Client: The target is (3R)-3-hydroxyacyl-CoA dehydrogenase-like isoform X1 from *Amphiprion ocellaris*, possibly one domain of it.

Target sequence: MAAATRLISRLTLVTGGGSGIGRAVCQRFASEGASVVVADVSEESANETLGSLSGDLRGQVHMAAVVDVSSKESIKKLVTSIQV

Starting antibody, heavy (H:) and light (L:) variable domains, each numbered sequentially; residues without a prefix belong to the target: VH: DVQLQESGPSLVKPSQTLSLTCSVTGDFVFIPYVSWIRKFPGNRLEYMGYVSFDGITRYNPSLKSRISITRDTSKNQYYLDLNSVTTEDTATYYCANYAFQYWGQGTLVTVSA VL: DIVLTQSPATLSVTPGNSVSLSCRASQSVRNLFHWYQQKSHESPRLLIKYNSVLLSGIPSRFSGSGSGTDFTLSINSVETEDFGMYFCQQRKKSPYTFGGGTKLEIK

Consultant: Nobody has measured binding here: the structures and the effects of every mutation alike are computed by a structure prediction model.

Client: Take the starting design as the current lead. Is the H:F28R + L:R30Y + L:K92S variant a stronger binder?

Consultant: No, it's predicted to be a weaker binder, so the starting design remains the current lead. In the first light-chain CDR, L:R30 forms a salt bridge with E48, and L:Y30 makes no steady contact. In the third, L:K92 has a salt bridge to E44 and a backbone H-bond to N47; L:S92 only grazes E44. In the first heavy-chain CDR, H:F28 touches nothing steadily, while H:R28 reaches V84. The likely cost is two positive charges removed from in front of acidic residues.

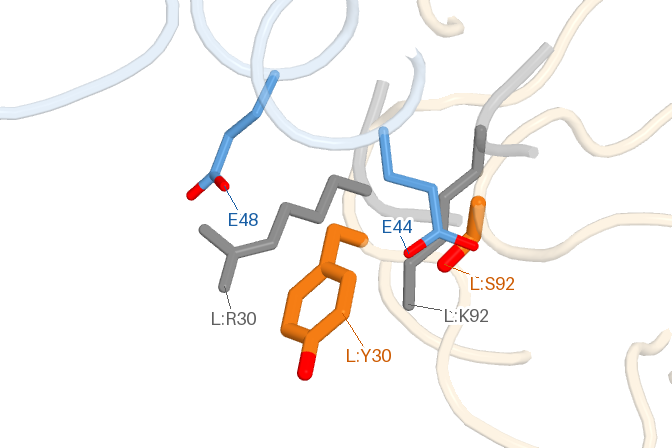
Close-up of L:K92S and L:R30Y with target residues E44 and E48; old side chains are gray, new ones orange and the target's residues blue. Each close-up shows one of several predicted models, with close polar atoms joined by dashes; the description keeps to bonds found in a majority of the models.

Client: I'd be much obliged if you could tell me whether H:V29Y + H:R58K + L:R91G improves the affinity of this binder for the target.

Consultant: No, predicted affinity is steady, and the current lead stays. H:Y29, in the first heavy CDR, rests against L11 just as H:V29 does. H:K58, in the second, keeps the salt bridge to E43, which probably helps hold the design level. In the third light CDR, the backbone H-bond from L:R91 to N47 fades to a light touch with glycine, and neighboring L:K92 loses its packing on E44 and its own backbone bond to N47. H:Y33 gains contact with V66.

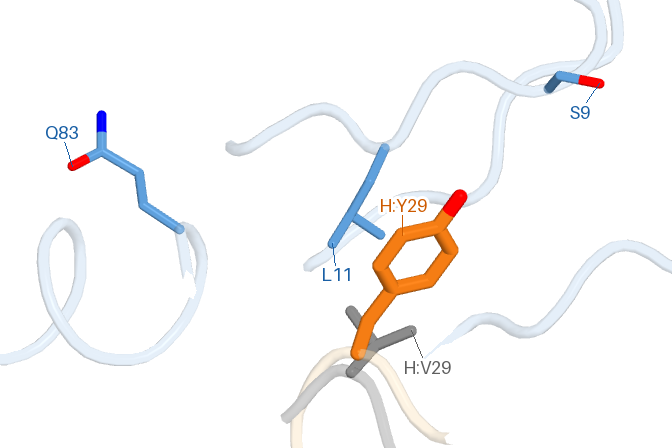
Close-up of H:V29Y with target residues S9, L11 and Q83.

Client: We would like to know, if possible, whether the H:V29Y + L:V53R + L:K93R variant should be considered a downgrade from the current lead.

Consultant: No, a predicted upgrade, and it becomes the current lead. In the second light CDR, L:V53 has no steady contact, whereas the side chain of L:R53 H-bonds to the backbone of G51 and L53. In the third, L:K93 is only loosely near E44, and L:R93 forms a salt bridge with it. H:Y29 makes just light contact with L11, S81 and I82. The new light-chain polar contacts plausibly explain the gain, though no design separates the three mutations.

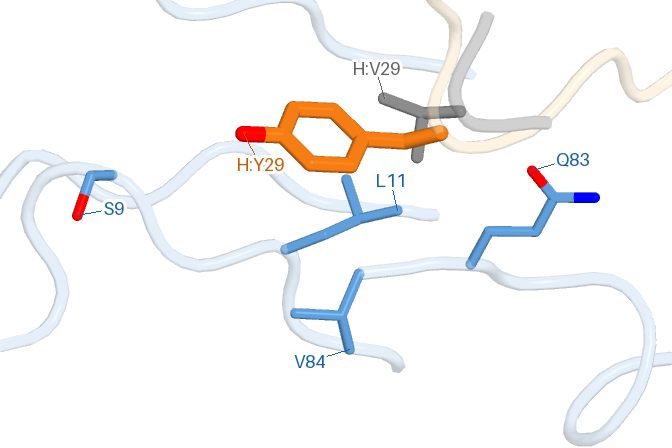
Close-up of H:V29Y with target residues S9, L11, Q83 and V84.

Client: Assuming the H:Y98W + L:S94D + L:Y96F variant were built, would it beat the current lead at binding the target?

Consultant: Probably not; it is predicted to fall far short, and the lead is unchanged. In the third heavy CDR, H:Y98 packs against L50 and M63 and its side chain H-bonds to the backbone of A64; H:W98 merely brushes A64. In the third light CDR, L:S94 H-bonds to E43, but L:D94 sets a negative charge near that acid. L:Y96 H-bonds to E43 and N47; L:F96 only packs against E43. L:K92 also loses its packing on E44 and its backbone bond to N47. Repulsion between acids and a lost hydroxyl probably both contribute.

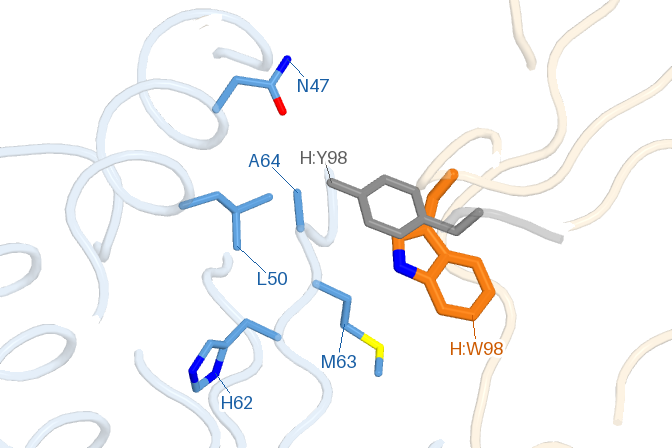
Close-up of H:Y98W with target residues N47, L50, H62, M63 and A64.

Client: I'd welcome your opinion on whether H:D54H + H:R58E + H:Y98M pushes the affinity of the binder up or down.

Consultant: Down, and by a large margin in the predictions; the current lead stands. In the second heavy CDR, H:D54 H-bonds to S74 and has a salt bridge with K77, while H:R58 has one with E43. H:Y98 makes the M63, L50 and A64 contacts already described. The model gives no reliable placement for the variant, so its new contacts can't be read. Reversing the charge at H:58 opposite E43 is a reasonable suspect, but the three mutations aren't separated.

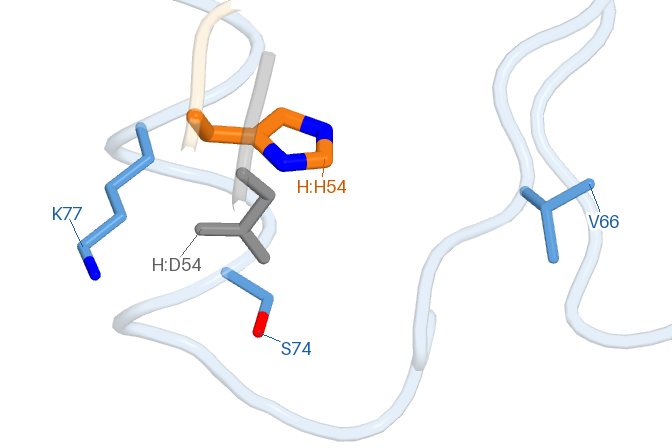
Close-up of H:D54H, the variant laid onto the earlier design's pose, with target residues V66, S74 and K77.

Client: In the computational model, does H:Y98P + L:R53K + L:Y96V tighten or loosen the complex with the target?

Consultant: It loosens the modelled complex severely, so the lead doesn't change. L:K53 keeps the side-chain H-bonds to the backbone of G51 and L53. H:P98 and L:V96, however, make no steady contact, giving up the tyrosine interactions with L50, M63 and A64 on one side and E43 and N47 on the other. H:Y50 loses its H-bond to E43, and L:R91 and L:K92 lose their backbone bonds to N47, though H:P32 gains A64 and A65. Neither proline nor valine has a side chain that can H-bond, which probably matters.

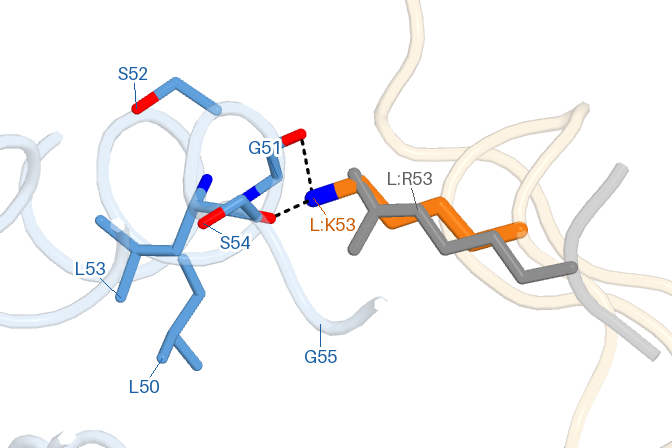
Close-up of L:R53K with target residues L50, G51, S52, L53, S54 and G55.

Client: Is the H:F30P + H:A99Q + L:K92L variant a stronger binder?

Consultant: Yes, predicted to be stronger, and it takes over as the current lead. In the first heavy CDR, H:F30 packs against M63, L78, S81 and I82. H:P30 instead meets L11, V37 and M63 and adds a backbone-to-backbone H-bond with Q83. Beside it, H:I31 gains I82 and H:Y33 gains M63. In the third heavy CDR, H:A99 has no steady contact, while H:Q99 lightly touches V61 and H62. L:L92 gives up the salt bridge to E44 but keeps packing there and keeps its backbone bond to N47. That charge seems dispensable here, perhaps because L:R93 still pairs with E44.

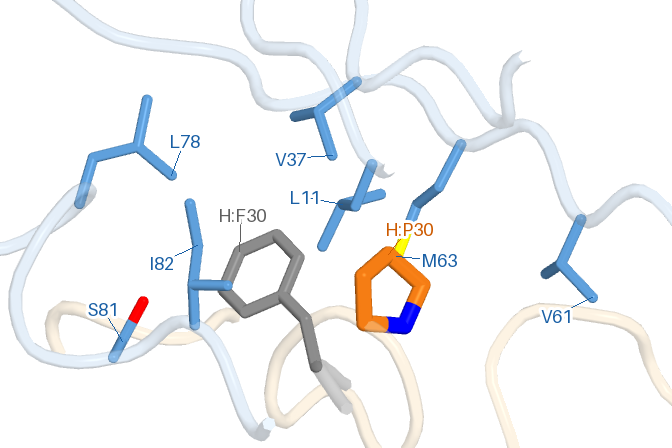
Close-up of H:F30P with target residues L11, V37, V61, M63, L78, S81 and I82.

Client: I'd be much obliged if you could tell me whether H:R58I + L:N31Y + L:L54W improves the affinity of this binder for the target.

Consultant: No, predicted affinity drops, and the current lead is kept. H:R58 packs against E43 and forms a salt bridge with it; H:I58 does neither, having no charge to offer, which is a likely cause. In the first light CDR, the side chain of L:N31 H-bonds to the backbone of G51. L:Y31 bonds to the backbone of E48 instead, packing on E48 and G51. L:W54, in the second light CDR, loses a slight touch on L57. H:Y29, H:P30 and H:I31 also lose V61, V37 and L78 respectively.

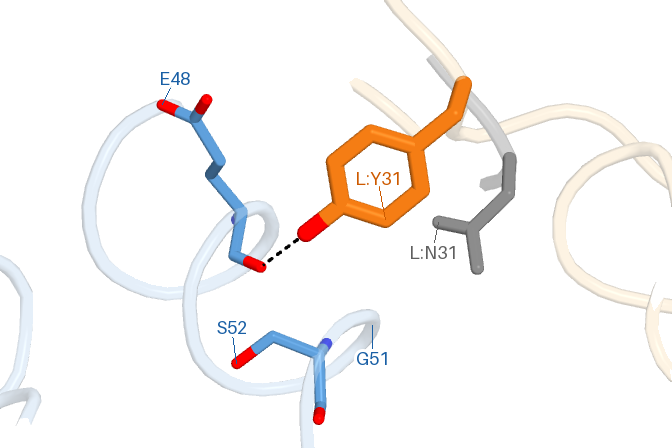
Close-up of L:N31Y with target residues E48, G51 and S52.

Client: We would like to know, if possible, whether the H:I31V + H:R58K + L:R91G variant should be considered a downgrade from the current lead.

Consultant: Yes, a predicted downgrade; the lead stays put. H:I31 sits among M63, L78, S81 and I82, and H:V31 keeps only M63. H:K58 retains the salt bridge to E43 without the packing, and L:G91 retains the backbone H-bond to N47. Valine's smaller side chain probably fills this hydrophobic patch less well. The other two mutations also appeared together in the earlier design that came out level, which points toward H:I31V without proving it.

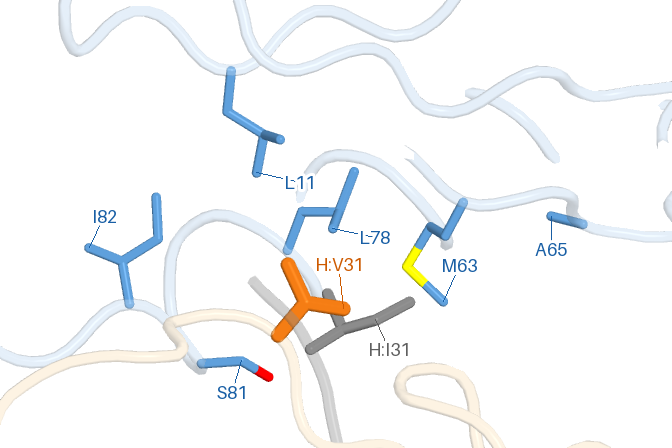
Close-up of H:I31V with target residues L11, M63, A65, L78, S81 and I82.

Client: Assuming the H:I31L + H:P32V + L:Y50F variant were built, would it beat the current lead at binding the target?

Consultant: Probably not; it is predicted to fall short, and the lead holds. H:L31 keeps M63, S81 and I82 but loses L78. H:V32 loses the light touches H:P32 makes on M63, S81 and Q83. In the second light CDR, L:F50 packs against L50 and G51 just as L:Y50 does. Next door, H:P30 loses L11, V37 and M63, while H:F53 gains A65 and H:Y98 gains packing on A64. The changed shape of the side chains in the first heavy CDR may disturb its fit.

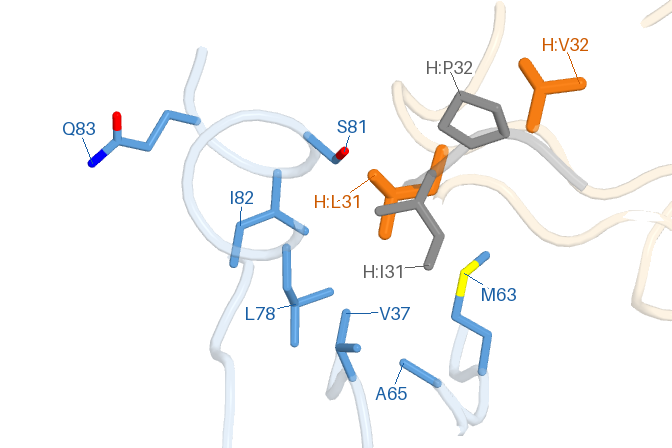
Close-up of H:I31L and H:P32V with target residues V37, M63, A65, L78, S81, I82 and Q83.

Client: I'd welcome your opinion on whether H:Y29I + H:P32R + H:Y33S pushes the affinity of the binder up or down.

Consultant: Down, according to the predictions, so the current lead carries on. All three sit in the first heavy CDR. H:Y29 packs against L11 and V61, and H:I29 holds neither. H:R32 makes no steady contact, and H:S33 only skims M63, where H:Y33 packs. H:F53 picks up V37, M63 and A65, but H:P30 loses V37 and M63, and H:I31 loses L78. Replacing two large aromatic side chains with smaller ones probably costs hydrophobic contact.

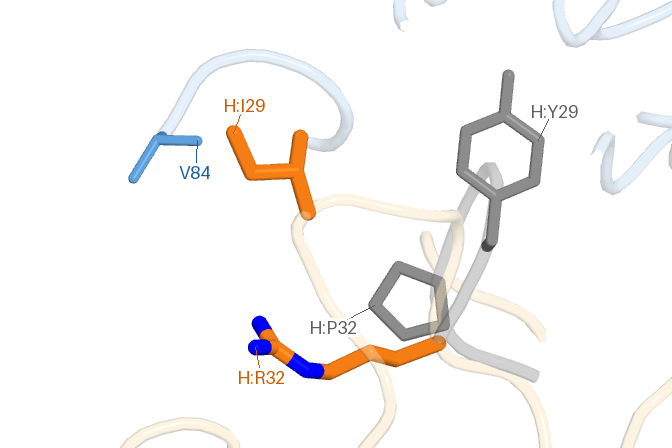
Close-up of H:Y29I and H:P32R, the old binder laid onto the new pose, with target residue V84.

Client: In the computational model, does H:P30Y + H:Y50L + H:F53W tighten or loosen the complex with the target?

Consultant: It loosens the modelled complex by a wide margin; the lead is unchanged. H:Y30 packs on V61, losing L11, V37, M63 and the backbone bond to Q83. In the second heavy CDR, H:L50 loses the H-bond to E43, since leucine has no polar group to make it. H:W53 gains M63, A65 and I82 and keeps L78 and S81, but leaves V67 and K77. H:Y29 loses L11 and V61. The larger ring's new contacts evidently don't make up for the combined losses.

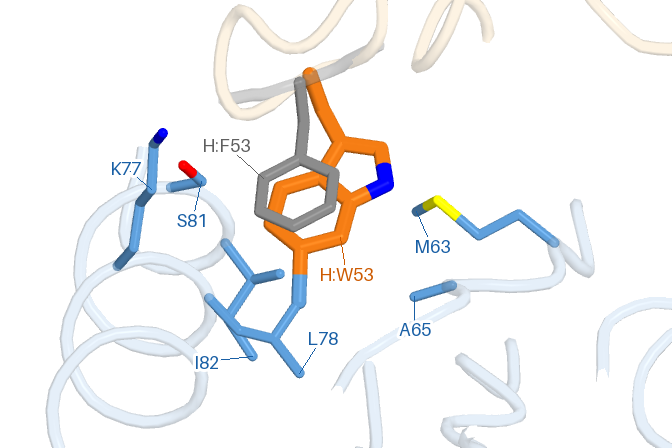
Close-up of H:F53W, the old binder laid onto the new pose, with target residues M63, A65, K77, L78, S81 and I82.

Client: Is the H:I31K + H:D54P + L:Y96Q variant a stronger binder?

Consultant: No, it's a weaker binder by prediction, and the current lead remains. H:K31 leaves M63, L78, S81 and I82 and packs against V84 instead. H:D54 has only a light touch on K77 in this lead, and H:P54 packs on S81. L:Q96 loses the H-bonds to E43 and N47, and H:Y50 loses its own to E43. A charged lysine is probably a poor replacement for isoleucine in a hydrophobic patch, though L:Y96Q may share the blame.

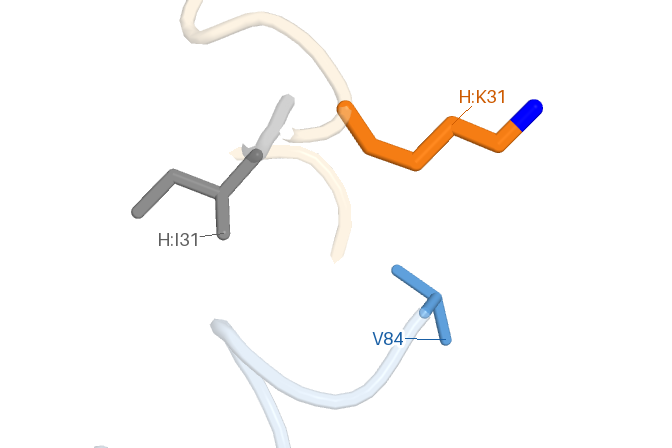
Close-up of H:I31K, the old binder laid onto the new pose, with target residue V84.

Client: I'd be much obliged if you could tell me whether H:P30E + H:Y98S + L:K49R improves the affinity of this binder for the target.

Consultant: No, affinity is predicted to drop, and the lead stays. H:E30 keeps M63 but loses L11, V37 and the backbone bond to Q83. H:S98 makes no steady contact, losing M63 and the backbone of A64; serine is probably too small to replace tyrosine there. L:R49, in the light-chain framework, keeps the salt bridge to D56 but not the packing. H:R58 also loses its salt bridge to E43, despite new side-chain H-bonds from H:Y33 and H:Q99 to the backbone of V66 and H62.

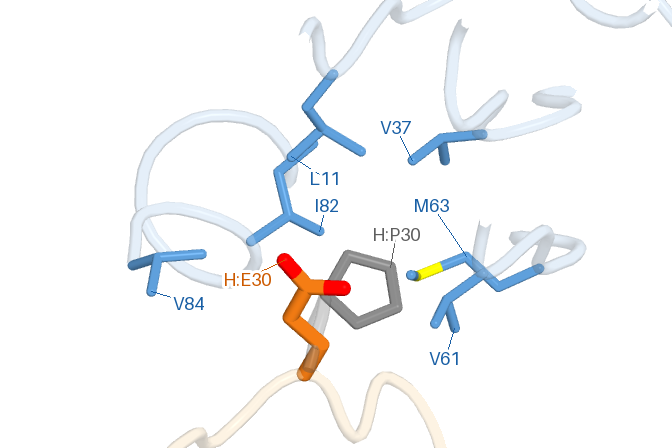
Close-up of H:P30E with target residues L11, V37, V61, M63, I82 and V84.

Client: We would like to know, if possible, whether the L:L32K + L:Y50N + L:R93A variant should be considered a downgrade from the current lead.

Consultant: Yes, a large predicted downgrade, leaving the lead in place. In the lead, L:L32 in the first light CDR packs on N47, L:Y50 on L50 and G51, and L:R93 forms a salt bridge with E44. The variant can't be placed reliably, so its contacts explain little. Alanine certainly can't supply the charge that faces E44, which may be part of the problem.

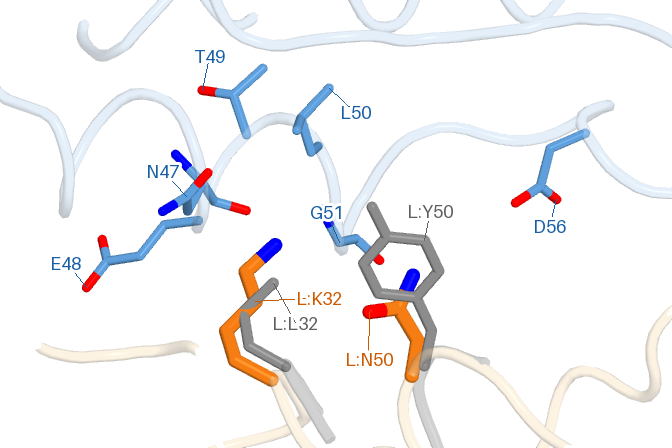
Close-up of L:L32K and L:Y50N, the variant laid onto the earlier design's pose, with target residues N47, E48, T49, L50, G51 and D56.

Client: Assuming the H:Y29W + H:F53R + L:Y50P variant were built, would it beat the current lead at binding the target?

Consultant: Probably not; the predictions put it far behind, and the lead is retained. The binder shifts on the target. H:F53 packs against V67, K77, L78 and S81, while H:R53 reaches only Q83. H:W29 keeps V61 but loses L11, and L:P50 keeps G51 but loses L50. H:P30 loses V37 and M63, while L:R30 gains a salt bridge with E44. Putting a positive charge where a hydrophobic ring lay beside K77 is a likely fault, though not an isolated one.

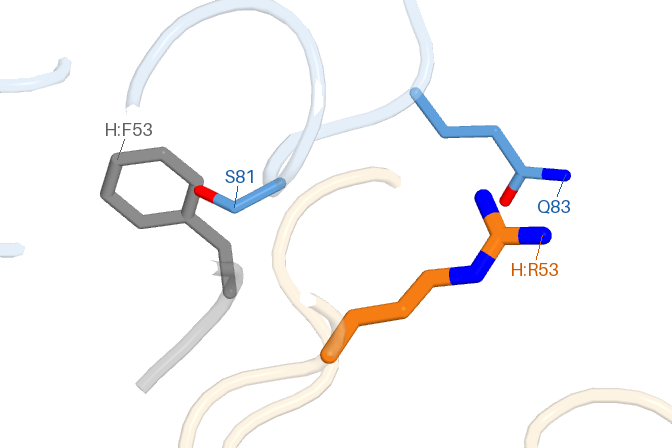
Close-up of H:F53R, the old binder laid onto the new pose, with target residues S81 and Q83.

Client: I'd welcome your opinion on whether H:F28G + H:Y98R + L:L92V pushes the affinity of the binder up or down.

Consultant: Down, and far down, in the predictions; the current lead survives. H:R98 gains an H-bond to N47 but loses M63 and the backbone of A64. H:G28 loses a faint touch on Q83. L:V92 keeps both the packing on E44 and the backbone bond to N47, so it looks a less likely culprit. H:Y29, H:P30 and H:Y33 lose L11, V37 and M63 respectively. Arginine probably can't stand in for tyrosine's aromatic ring against M63.

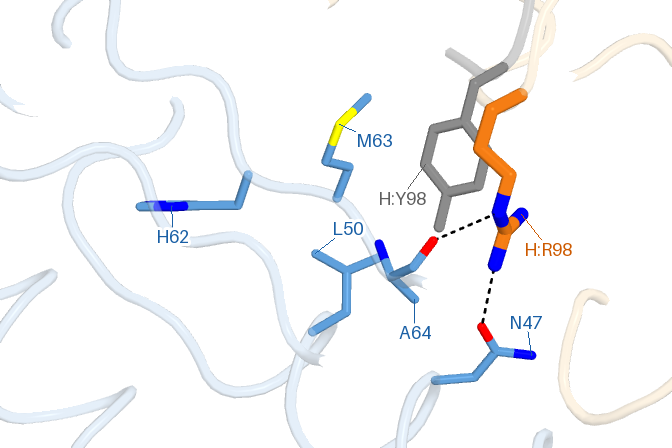
Close-up of H:Y98R with target residues N47, L50, H62, M63 and A64.

Client: In the computational model, does H:P32R + L:N31S + L:R53K tighten or loosen the complex with the target?

Consultant: It loosens the modelled complex, and the current lead stays. L:S31 loses both the H-bond to the backbone of G51 and the packing there, perhaps because serine is shorter than asparagine. L:K53 keeps its bonds to the backbone of G51 and L53 but loses the salt bridge to D56 and the packing on L57. H:R32 makes no steady contact. H:P30 loses V37 and M63, while H:F53 gains M63 and A65.

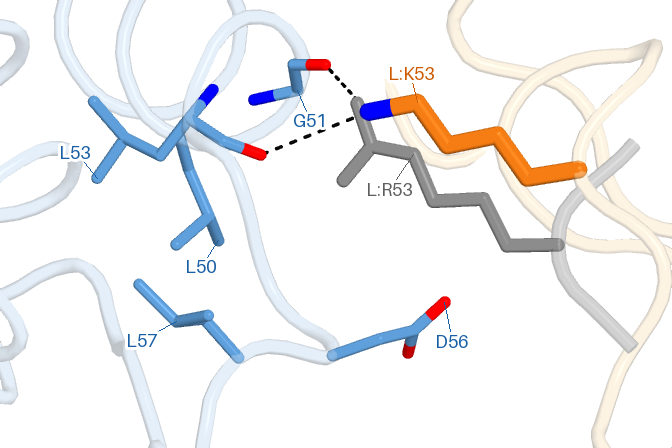
Close-up of L:R53K with target residues L50, G51, L53, D56 and L57.

Client: Which design is the best overall?

Consultant: The one that became the lead with H:F30P + H:A99Q + L:K92L, on top of H:V29Y + L:V53R + L:K93R. It is predicted to bind far better than the starting design.

Final design: VH: DVQLQESGPSLVKPSQTLSLTCSVTGDFYPIPYVSWIRKFPGNRLEYMGYVSFDGITRYNPSLKSRISITRDTSKNQYYLDLNSVTTEDTATYYCANYQFQYWGQGTLVTVSA VL: DIVLTQSPATLSVTPGNSVSLSCRASQSVRNLFHWYQQKSHESPRLLIKYNSRLLSGIPSRFSGSGSGTDFTLSINSVETEDFGMYFCQQRLRSPYTFGGGTKLEIK

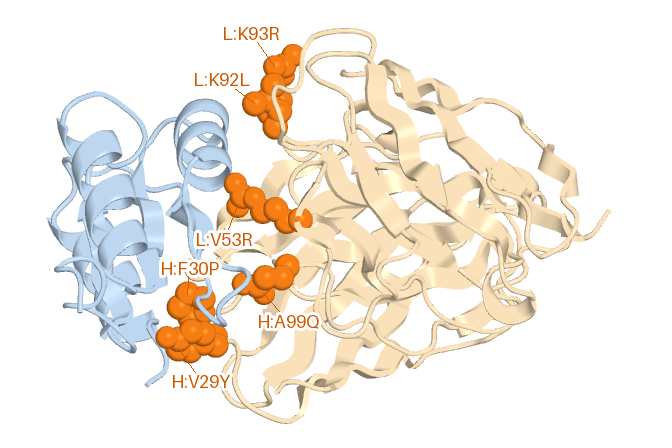
The whole final complex, with the target pale blue, the binder pale orange, and the side chains that differ from the start shown as orange spheres.

Client: What does this target want from a binder?

Consultant: The predictions favor a hydrophobic heavy-chain surface beside a positively charged, H-bonding light-chain one. Most evidence comes from combined mutations, so these are leanings.

Against L11, V37, M63, L78 and I82, they favor tyrosine at H:29, proline at H:30, isoleucine at H:31 and phenylalanine at H:53. Every replacement tried at H:31, even valine or leucine, sits in a weaker design. Avoid charge at H:31 and H:53.

Keep tyrosine at H:98, for M63 and the backbone of A64, and at L:96, for E43 and N47. No substitute at either position appears in a design that holds level. Tyrosine at H:50 also bonds to E43, though only leucine was tried.

Opposite the acids, favor positive charge: H:58 for E43, L:30 for E48, L:93 for E44, and L:49 and L:53 for D56. Lysine at H:58 keeps the salt bridge, with mixed results. L:92 can do without its charge, at least when L:93 is arginine. Asparagine at L:31 suits the backbone of G51. Above all, avoid new acids near E43: both designs that placed one there, at H:58 or L:94, are predicted to be far weaker.